# A strand and a helix against a DUF560 domain

The starting design was a 74-residue minibinder modelled against a bacterial DUF560 domain-containing protein. Nothing here was measured: both the structures and the effects of mutations came from computational prediction.

Target: MSRSRPGLSYVLPQFHNLILRGEYDFNRLTFDDRLGDEFFSNHELIFNAELPFRFSRAQQLSVGGDTNISVGADHQRPRRNDYEGYLGYSVNLTRAFTINAVGRVVARDYHQNGRTDVSEILSATATYRLTNWWSVSAISSFAHNDSNQDVFDYNVANVGGAIALSAKF

Starting design: HEKYLKIIIQFYFTVVSTPEGPYPYPSIHIYIIESDDDDDDDDVSSDIFSLYQQLIDQQMEQIDEELEERAKQQ

Here is the predicted structure of the unmutated complex.
Amino acid sequence: MSRSRPGLSYVLPQFHNLILRGEYDFNRLTFDDRLGDEFFSNHELIFNAELPFRFSRAQQLSVGGDTNISVGADHQRPRRNDYEGYLGYSVNLTRAFTINAVGRVVARDYHQNGRTDVSEILSATATYRLTNWWSVSAISSFAHNDSNQDVFDYNVANVGGAIALSAKF
Amino acid sequence: HEKYLKIIIQFYFTVVSTPEGPYPYPSIHIYIIESDDDDDDDDVSSDIFSLYQQLIDQQMEQIDEELEERAKQQ
Repeated sequence: MSRSRPGLSYVLPQFHNLILRGEYDFNRLTFDDRLGDEFFSNHELIFNAELPFRFSRAQQLSVGGDTNISVGADHQRPRRNDYEGYLGYSVNLTRAFTINAVGRVVARDYHQNGRTDVSEILSATATYRLTNWWSVSAISSFAHNDSNQDVFDYNVANVGGAIALSAKF
Repeated sequence: HEKYLKIIIQFYFTVVSTPEGPYPYPSIHIYIIESDDDDDDDDVSSDIFSLYQQLIDQQMEQIDEELEERAKQQ
């Protein structure tokens, strides 16, 4: 997937550290299959607002929402608007061990075919910092997509991990 | 003004359950992130979590595209 994403973000400390983000996004989704006969591209405007609530040194709750408005799409893909609300939780169990989780609800309104989807997405990561330059993580998620057109119903489950390496110049 | 390079390698195993049946997807993703400021960027867990949300979104988009193709053939 290729992506170009110019954007701005701004923190408003006087409003409980409200974070506002606005981006223009060009997504080019290609199948990694060397068939090469089609790719999907989409021009999107993305707006996000988030309120973090830190209620201890180790714990943060975040509530937010975003919209993703398709303003141009390739001919083979209908334009779509996405609307999301989410609730995130972060905890440092130790200095080296962090858990992040989020629950998301996403409504998708497809412009052309009367299709409306609502997705519920739960995801979590656990990250352990082995040194100041590398860490390992476990990742998991589950999503349920419910459509007013039953052929588009699905569930997705993921289990996996990550390795992160950091270097300073 | 210091630069800070992060390499994040994510790998996962996916099961998609549709009315037609499950589809497993093993996957590996490599991300290279450059940051100019380390006062709020030293939290690698936030970067991993954020990238994982993007990956979930991309995955759901791929599933949607597959389901749309099937619906066109009916």

The binder's strand, from K3 to S17, ran antiparallel to target residues N155 to F169, with alternate residues making backbone hydrogen bonds. Its helix lay across the target's sheet. Binder F49, Y52, I56, M60, I63 and L67 packed there, while D57, E61, D64 and E68 paired with target arginines.

## Step 1: Positions 19, 52 and 64

The mutations P to K at position 19, Y to F at position 52 and D to N at position 64 were together predicted to strengthen binding. In the loop, K19 formed a salt bridge with target D150, which proline had only grazed. F52 gave up the tyrosine's hydrogen bonds to target S141, kept its packing against I139 to S141 and added S123 and N158.

N64 traded a salt bridge to target R115 and a hydrogen bond to Y110 for a hydrogen bond to R115, and no longer put a negative charge beside target D117. The contributions could not be separated, and all three entered the baseline, the best design so far.

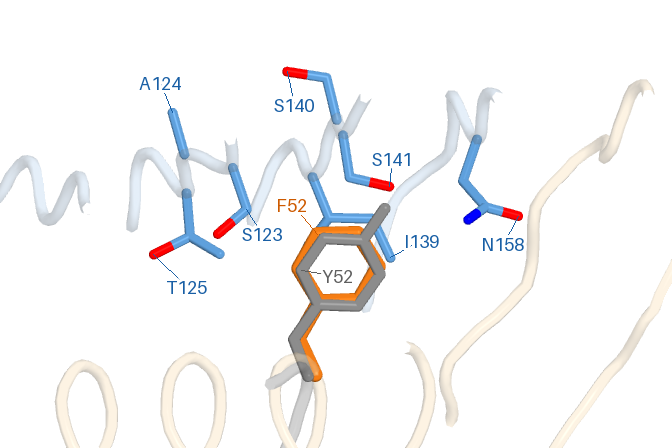
Y to F at position 52, with the old side chain gray, the new one orange and target residues, including S123, I139 and S141, blue. The close-ups each come from a single predicted structure, whose polar contacts are dashed; the text counts only contacts that most of the models share.

## Step 2: Position 19

Changing K to E at position 19 left predicted binding about the same. The salt bridge to target D150 disappeared and the glutamate barely reached that loop, suggesting that the pair mattered little. The baseline kept K19.

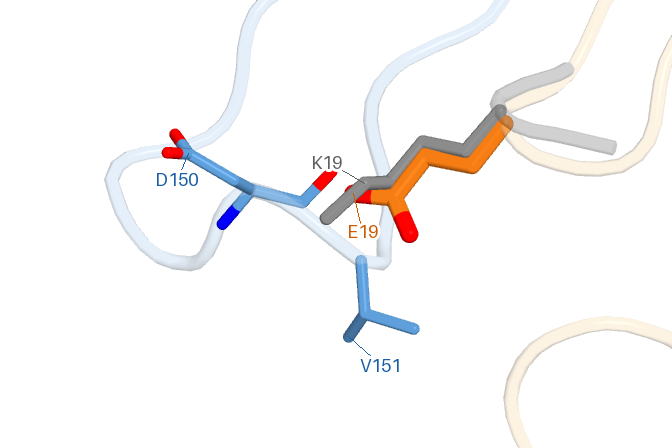
K to E at position 19, with target D150 and V151.

## Step 3: Positions 11, 61 and 67

With F to E at position 11, E to Y at position 61 and L to M at position 67, the modelled interaction got weaker. E11 held the backbone bond to target G161 but lost the ring's packing on G161 to I163, placing a charge near nonpolar surface. Y61 replaced a salt bridge to target R80 with packing on R80 and L29, while M67 kept leucine's partners, target F152 and Y154. No single cause was isolated, and the set was dropped.

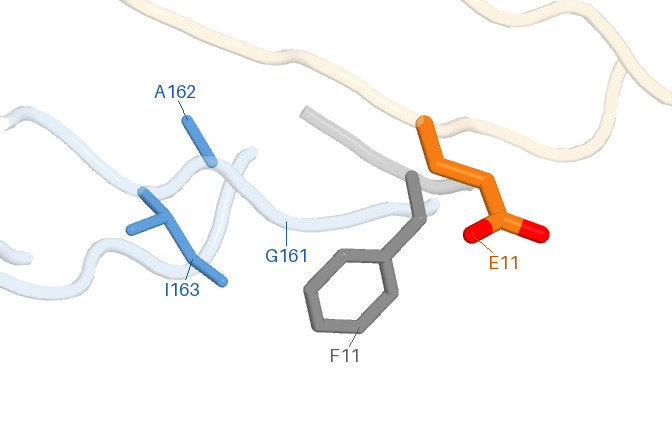
F to E at position 11, with target G161, A162 and I163.

## Step 4: Position 13

On its own, F to Y at position 13 was expected to help. Both residues made the same backbone bond to target V159, and the added hydroxyl had no evident target partner, so the contacts did not explain the gain. Y13 joined the baseline.

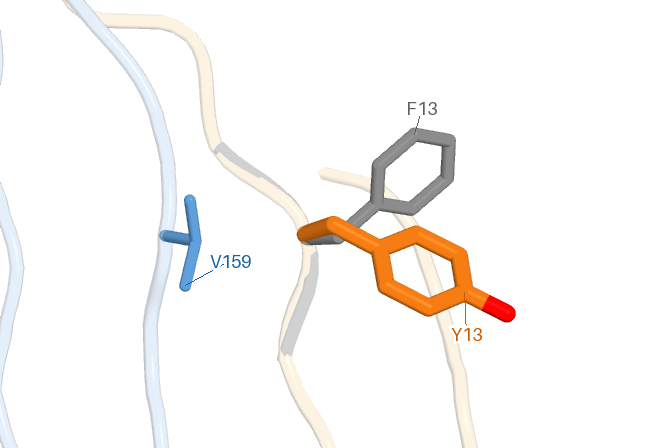
F to Y at position 13, with target V159.

## Step 5: Positions 6, 13 and 41

Combining K to I at position 6, Y to F at position 13 and D to V at position 41 was predicted to weaken binding. Position 6 still only brushed target L165 and S166, position 13 kept its backbone bond, and loop position 41 had no lasting target contact either way. Undoing step 4 was a plausible cause, although the other mutations may have contributed. None was kept.

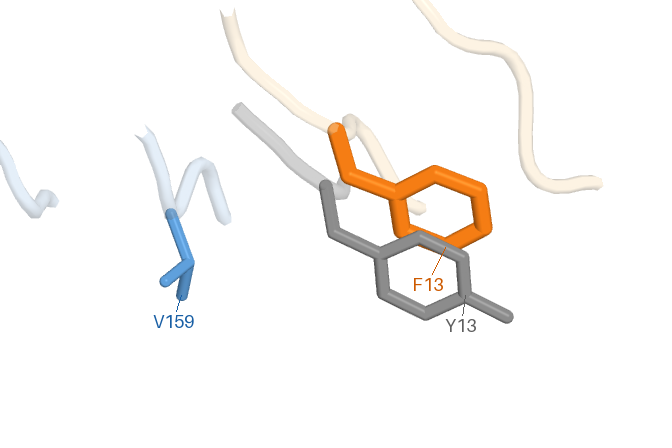
Y to F at position 13, with target V159.

## Step 6: Positions 48 and 67

Two helix mutations, I to A at position 48 and L to F at position 67, were expected to hurt. Alanine was too short to maintain packing on target S137. F67 still met target F152 and Y154, but nearby binder I63 and E68 lost their packing on target V156 and F152, respectively, perhaps to accommodate the ring. The baseline stood.

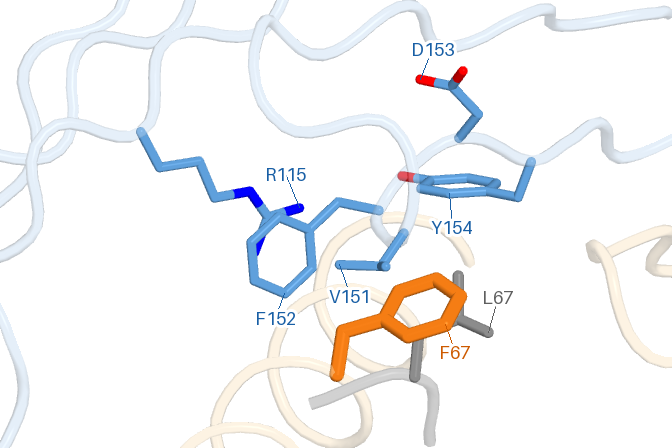
L to F at position 67, with target residues including F152 and Y154.

## Step 7: Positions 10 and 17

The modelled interaction got stronger with Q to F at position 10 and S to E at position 17. Where glutamine had made little contact, F10 packed on target I139 and A162, a nonpolar patch suited to an aromatic ring. E17 simply preserved the backbone bond to target N155. The new packing was the likelier explanation, though it was not tested alone, and both mutations were carried forward.

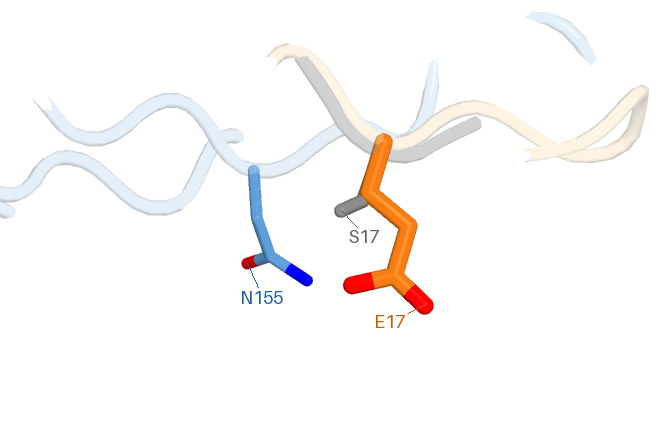
S to E at position 17, with target N155.

## Step 8: Positions 11 and 61

Pairing F to G at position 11 with E to Y at position 61 made no clear difference to predicted binding. Glycine kept only the backbone bond to target G161, and Y61 exchanged the R80 salt bridge for packing on target L29, F40 and R80. Neither was adopted. Their tolerance suggested that step 3 had suffered from the charge at 11 or the methionine at 67, rather than simply from losing the ring.

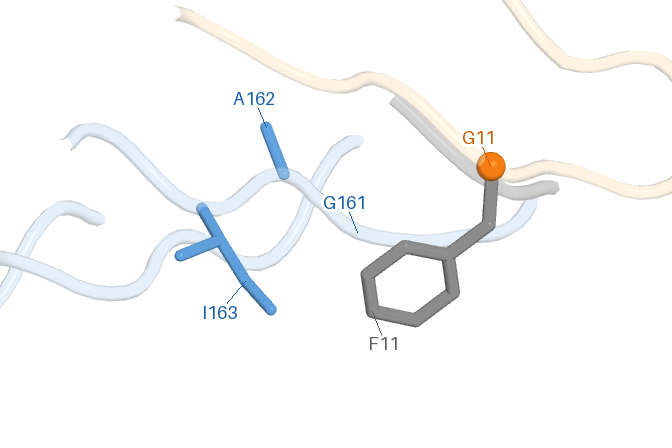
F to G at position 11, with target G161, A162 and I163.

## Step 9: Positions 48 and 68

Predicted binding held level after I to V at position 48 and E to D at position 68. V48 packed on target T125 instead of S137, retaining a foothold that alanine had lacked. The shorter D68 lost the salt bridge to target R115 and the packing on F152, apparently at little cost. The baseline was unchanged.

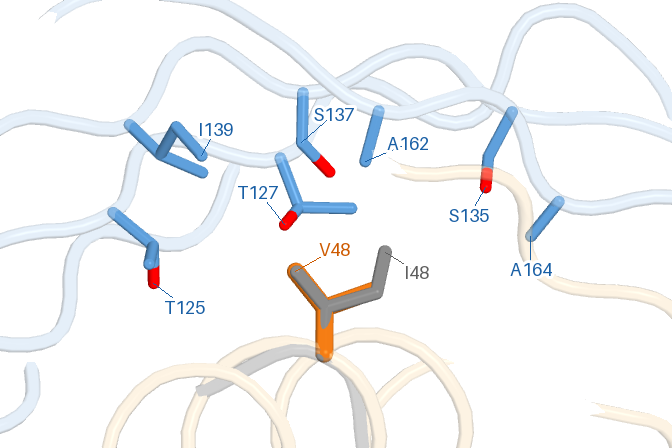
I to V at position 48, with target residues including T125 and S137.

## Step 10: Positions 3 and 7

K to F at position 3 and I to L at position 7 were together expected neither to help nor to hurt. Their backbone bonds to target F169 and L165 persisted, as such bonds can with many side chains. L7 added packing on target L165 without a net benefit, and the pair was set aside.

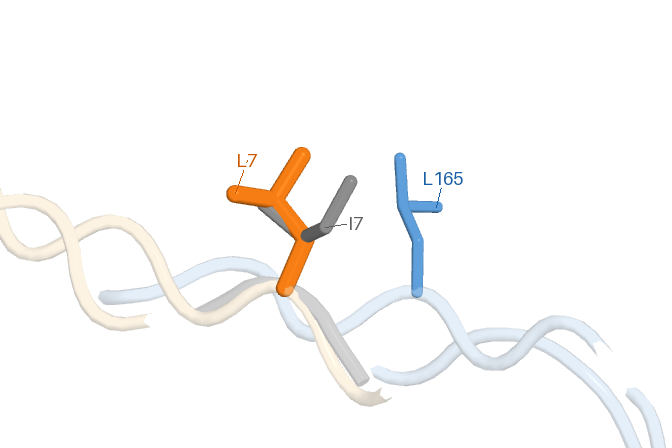
I to L at position 7, with target L165.

## Step 11: Positions 7 and 11

For I to F at position 7 with F to L at position 11, the modelled interaction stayed much as before. The backbone bonds to target L165 and G161 survived, while L11 lost the ring's packing, which again seemed dispensable. Neither mutation was retained.

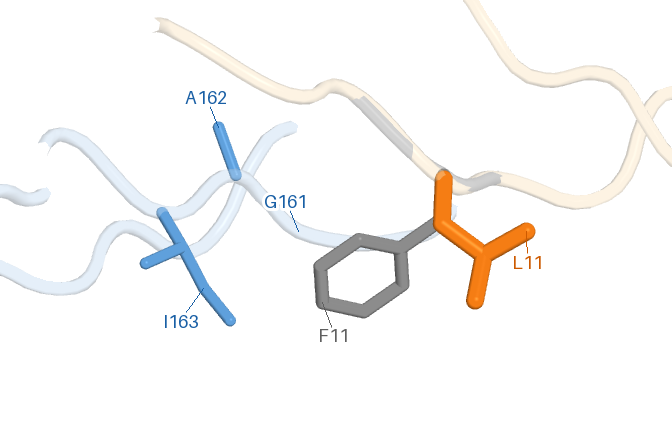
F to L at position 11, with target G161, A162 and I163.

## Step 12: Positions 7 and 16

Weaker binding was predicted for I to T at position 7 with V to I at position 16. T7 kept the backbone bond to target L165 and I16 still packed on target V156, so the contacts offered no explanation. Since leucine and phenylalanine had been tolerated, position 7 may prefer a larger nonpolar residue, but I16 could equally have been responsible. Both were discarded.

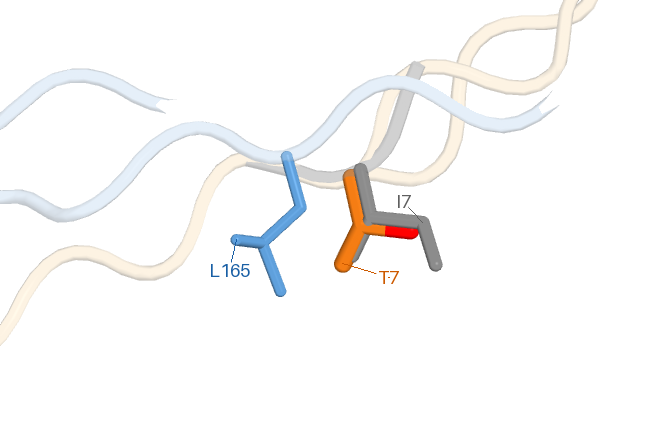
I to T at position 7, with target L165.

## Step 13: Positions 9, 18 and 57

Together, I to W at position 9, T to F at position 18 and D to V at position 57 were expected to hurt. W9 gained packing on target I163 and L165, and F18 on target Y154, while V57 lost the salt bridge to target R104. The added bulk may have fitted poorly, or valine may have been ill suited beside an arginine. The baseline remained.

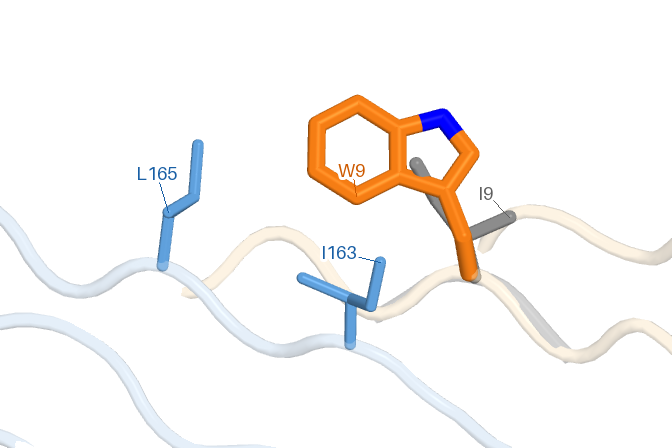
I to W at position 9, with target I163 and L165.

## Step 14: Positions 2, 17 and 57

The combination of E to K at position 2, E to V at position 17 and D to S at position 57 had little effect on predicted binding. K2 packed on target F169 instead of pairing with K168, V17 kept the backbone bond to target N155, and S57 scarcely reached target R104. Losing the R104 salt bridge therefore seemed insufficient to explain step 13, and the tolerance of V17 pointed further toward F10 in step 7. None was adopted.

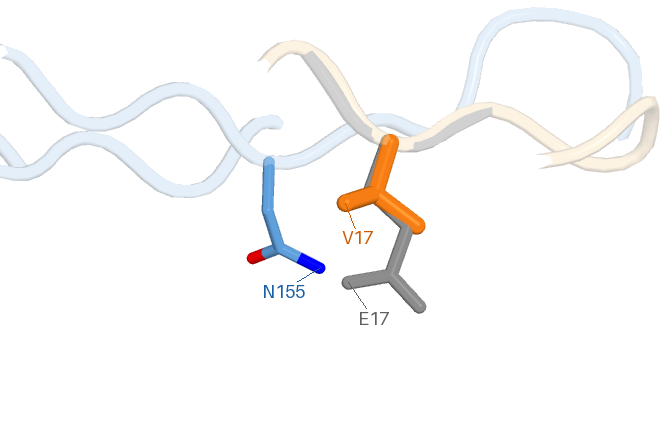
E to V at position 17, with target N155.

## Step 15: Positions 4 and 64

With Y to M at position 4 and N to D at position 64, the modelled interaction was essentially unchanged. M4 packed on target K168 as tyrosine had. D64 recovered its bonds to target Y110 and R115, possibly offset by renewed repulsion from D117. The baseline was kept. Together with step 2, this left F52 the likeliest source of the gain in step 1.

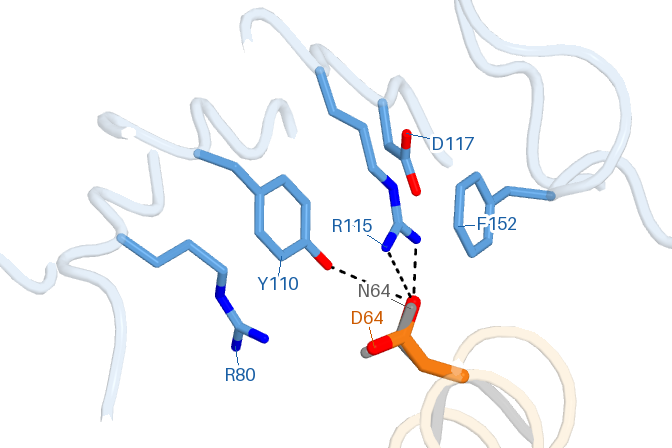
N to D at position 64, with target residues including Y110, R115 and D117.

## What this target wants

The best design came from step 7, carrying F10, Y13, E17, K19, F52 and N64. Its predicted binding was far stronger than the starting design's, and its interface was modelled with confidence.

Final design: HEKYLKIIIFFYYTVVETKEGPYPYPSIHIYIIESDDDDDDDDVSSDIFSLFQQLIDQQMEQINEELEERAKQQ

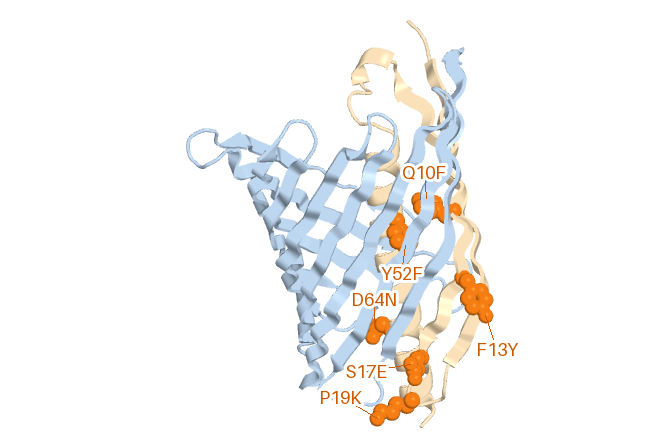
The final complex, with the target pale blue, the binder pale orange and side chains that differ from the start as orange spheres.

The predictions favored a binder strand paired along target N155 to F169, backed by a helix with a nonpolar face. Phenylalanines at binder positions 10 and 52 suited the patch around target I139, although neither was tested alone. Tyrosine at 13 was the only isolated gain. Binder F49, I56, M60 and I63 provided further packing but were never varied.

The predictions also favored keeping a sizeable nonpolar residue at binder position 7, isoleucine or valine at 48, and leucine at 67 against target F152 and Y154. Individual salt bridges appeared expendable, and extra contacts did not reliably help. Mutations to treat cautiously, all seen only in combinations predicted to weaken binding, included a charge at 11, threonine at 7, isoleucine at 16, alanine at 48, valine at 57, methionine or phenylalanine at 67, and bulky rings at 9 and 18.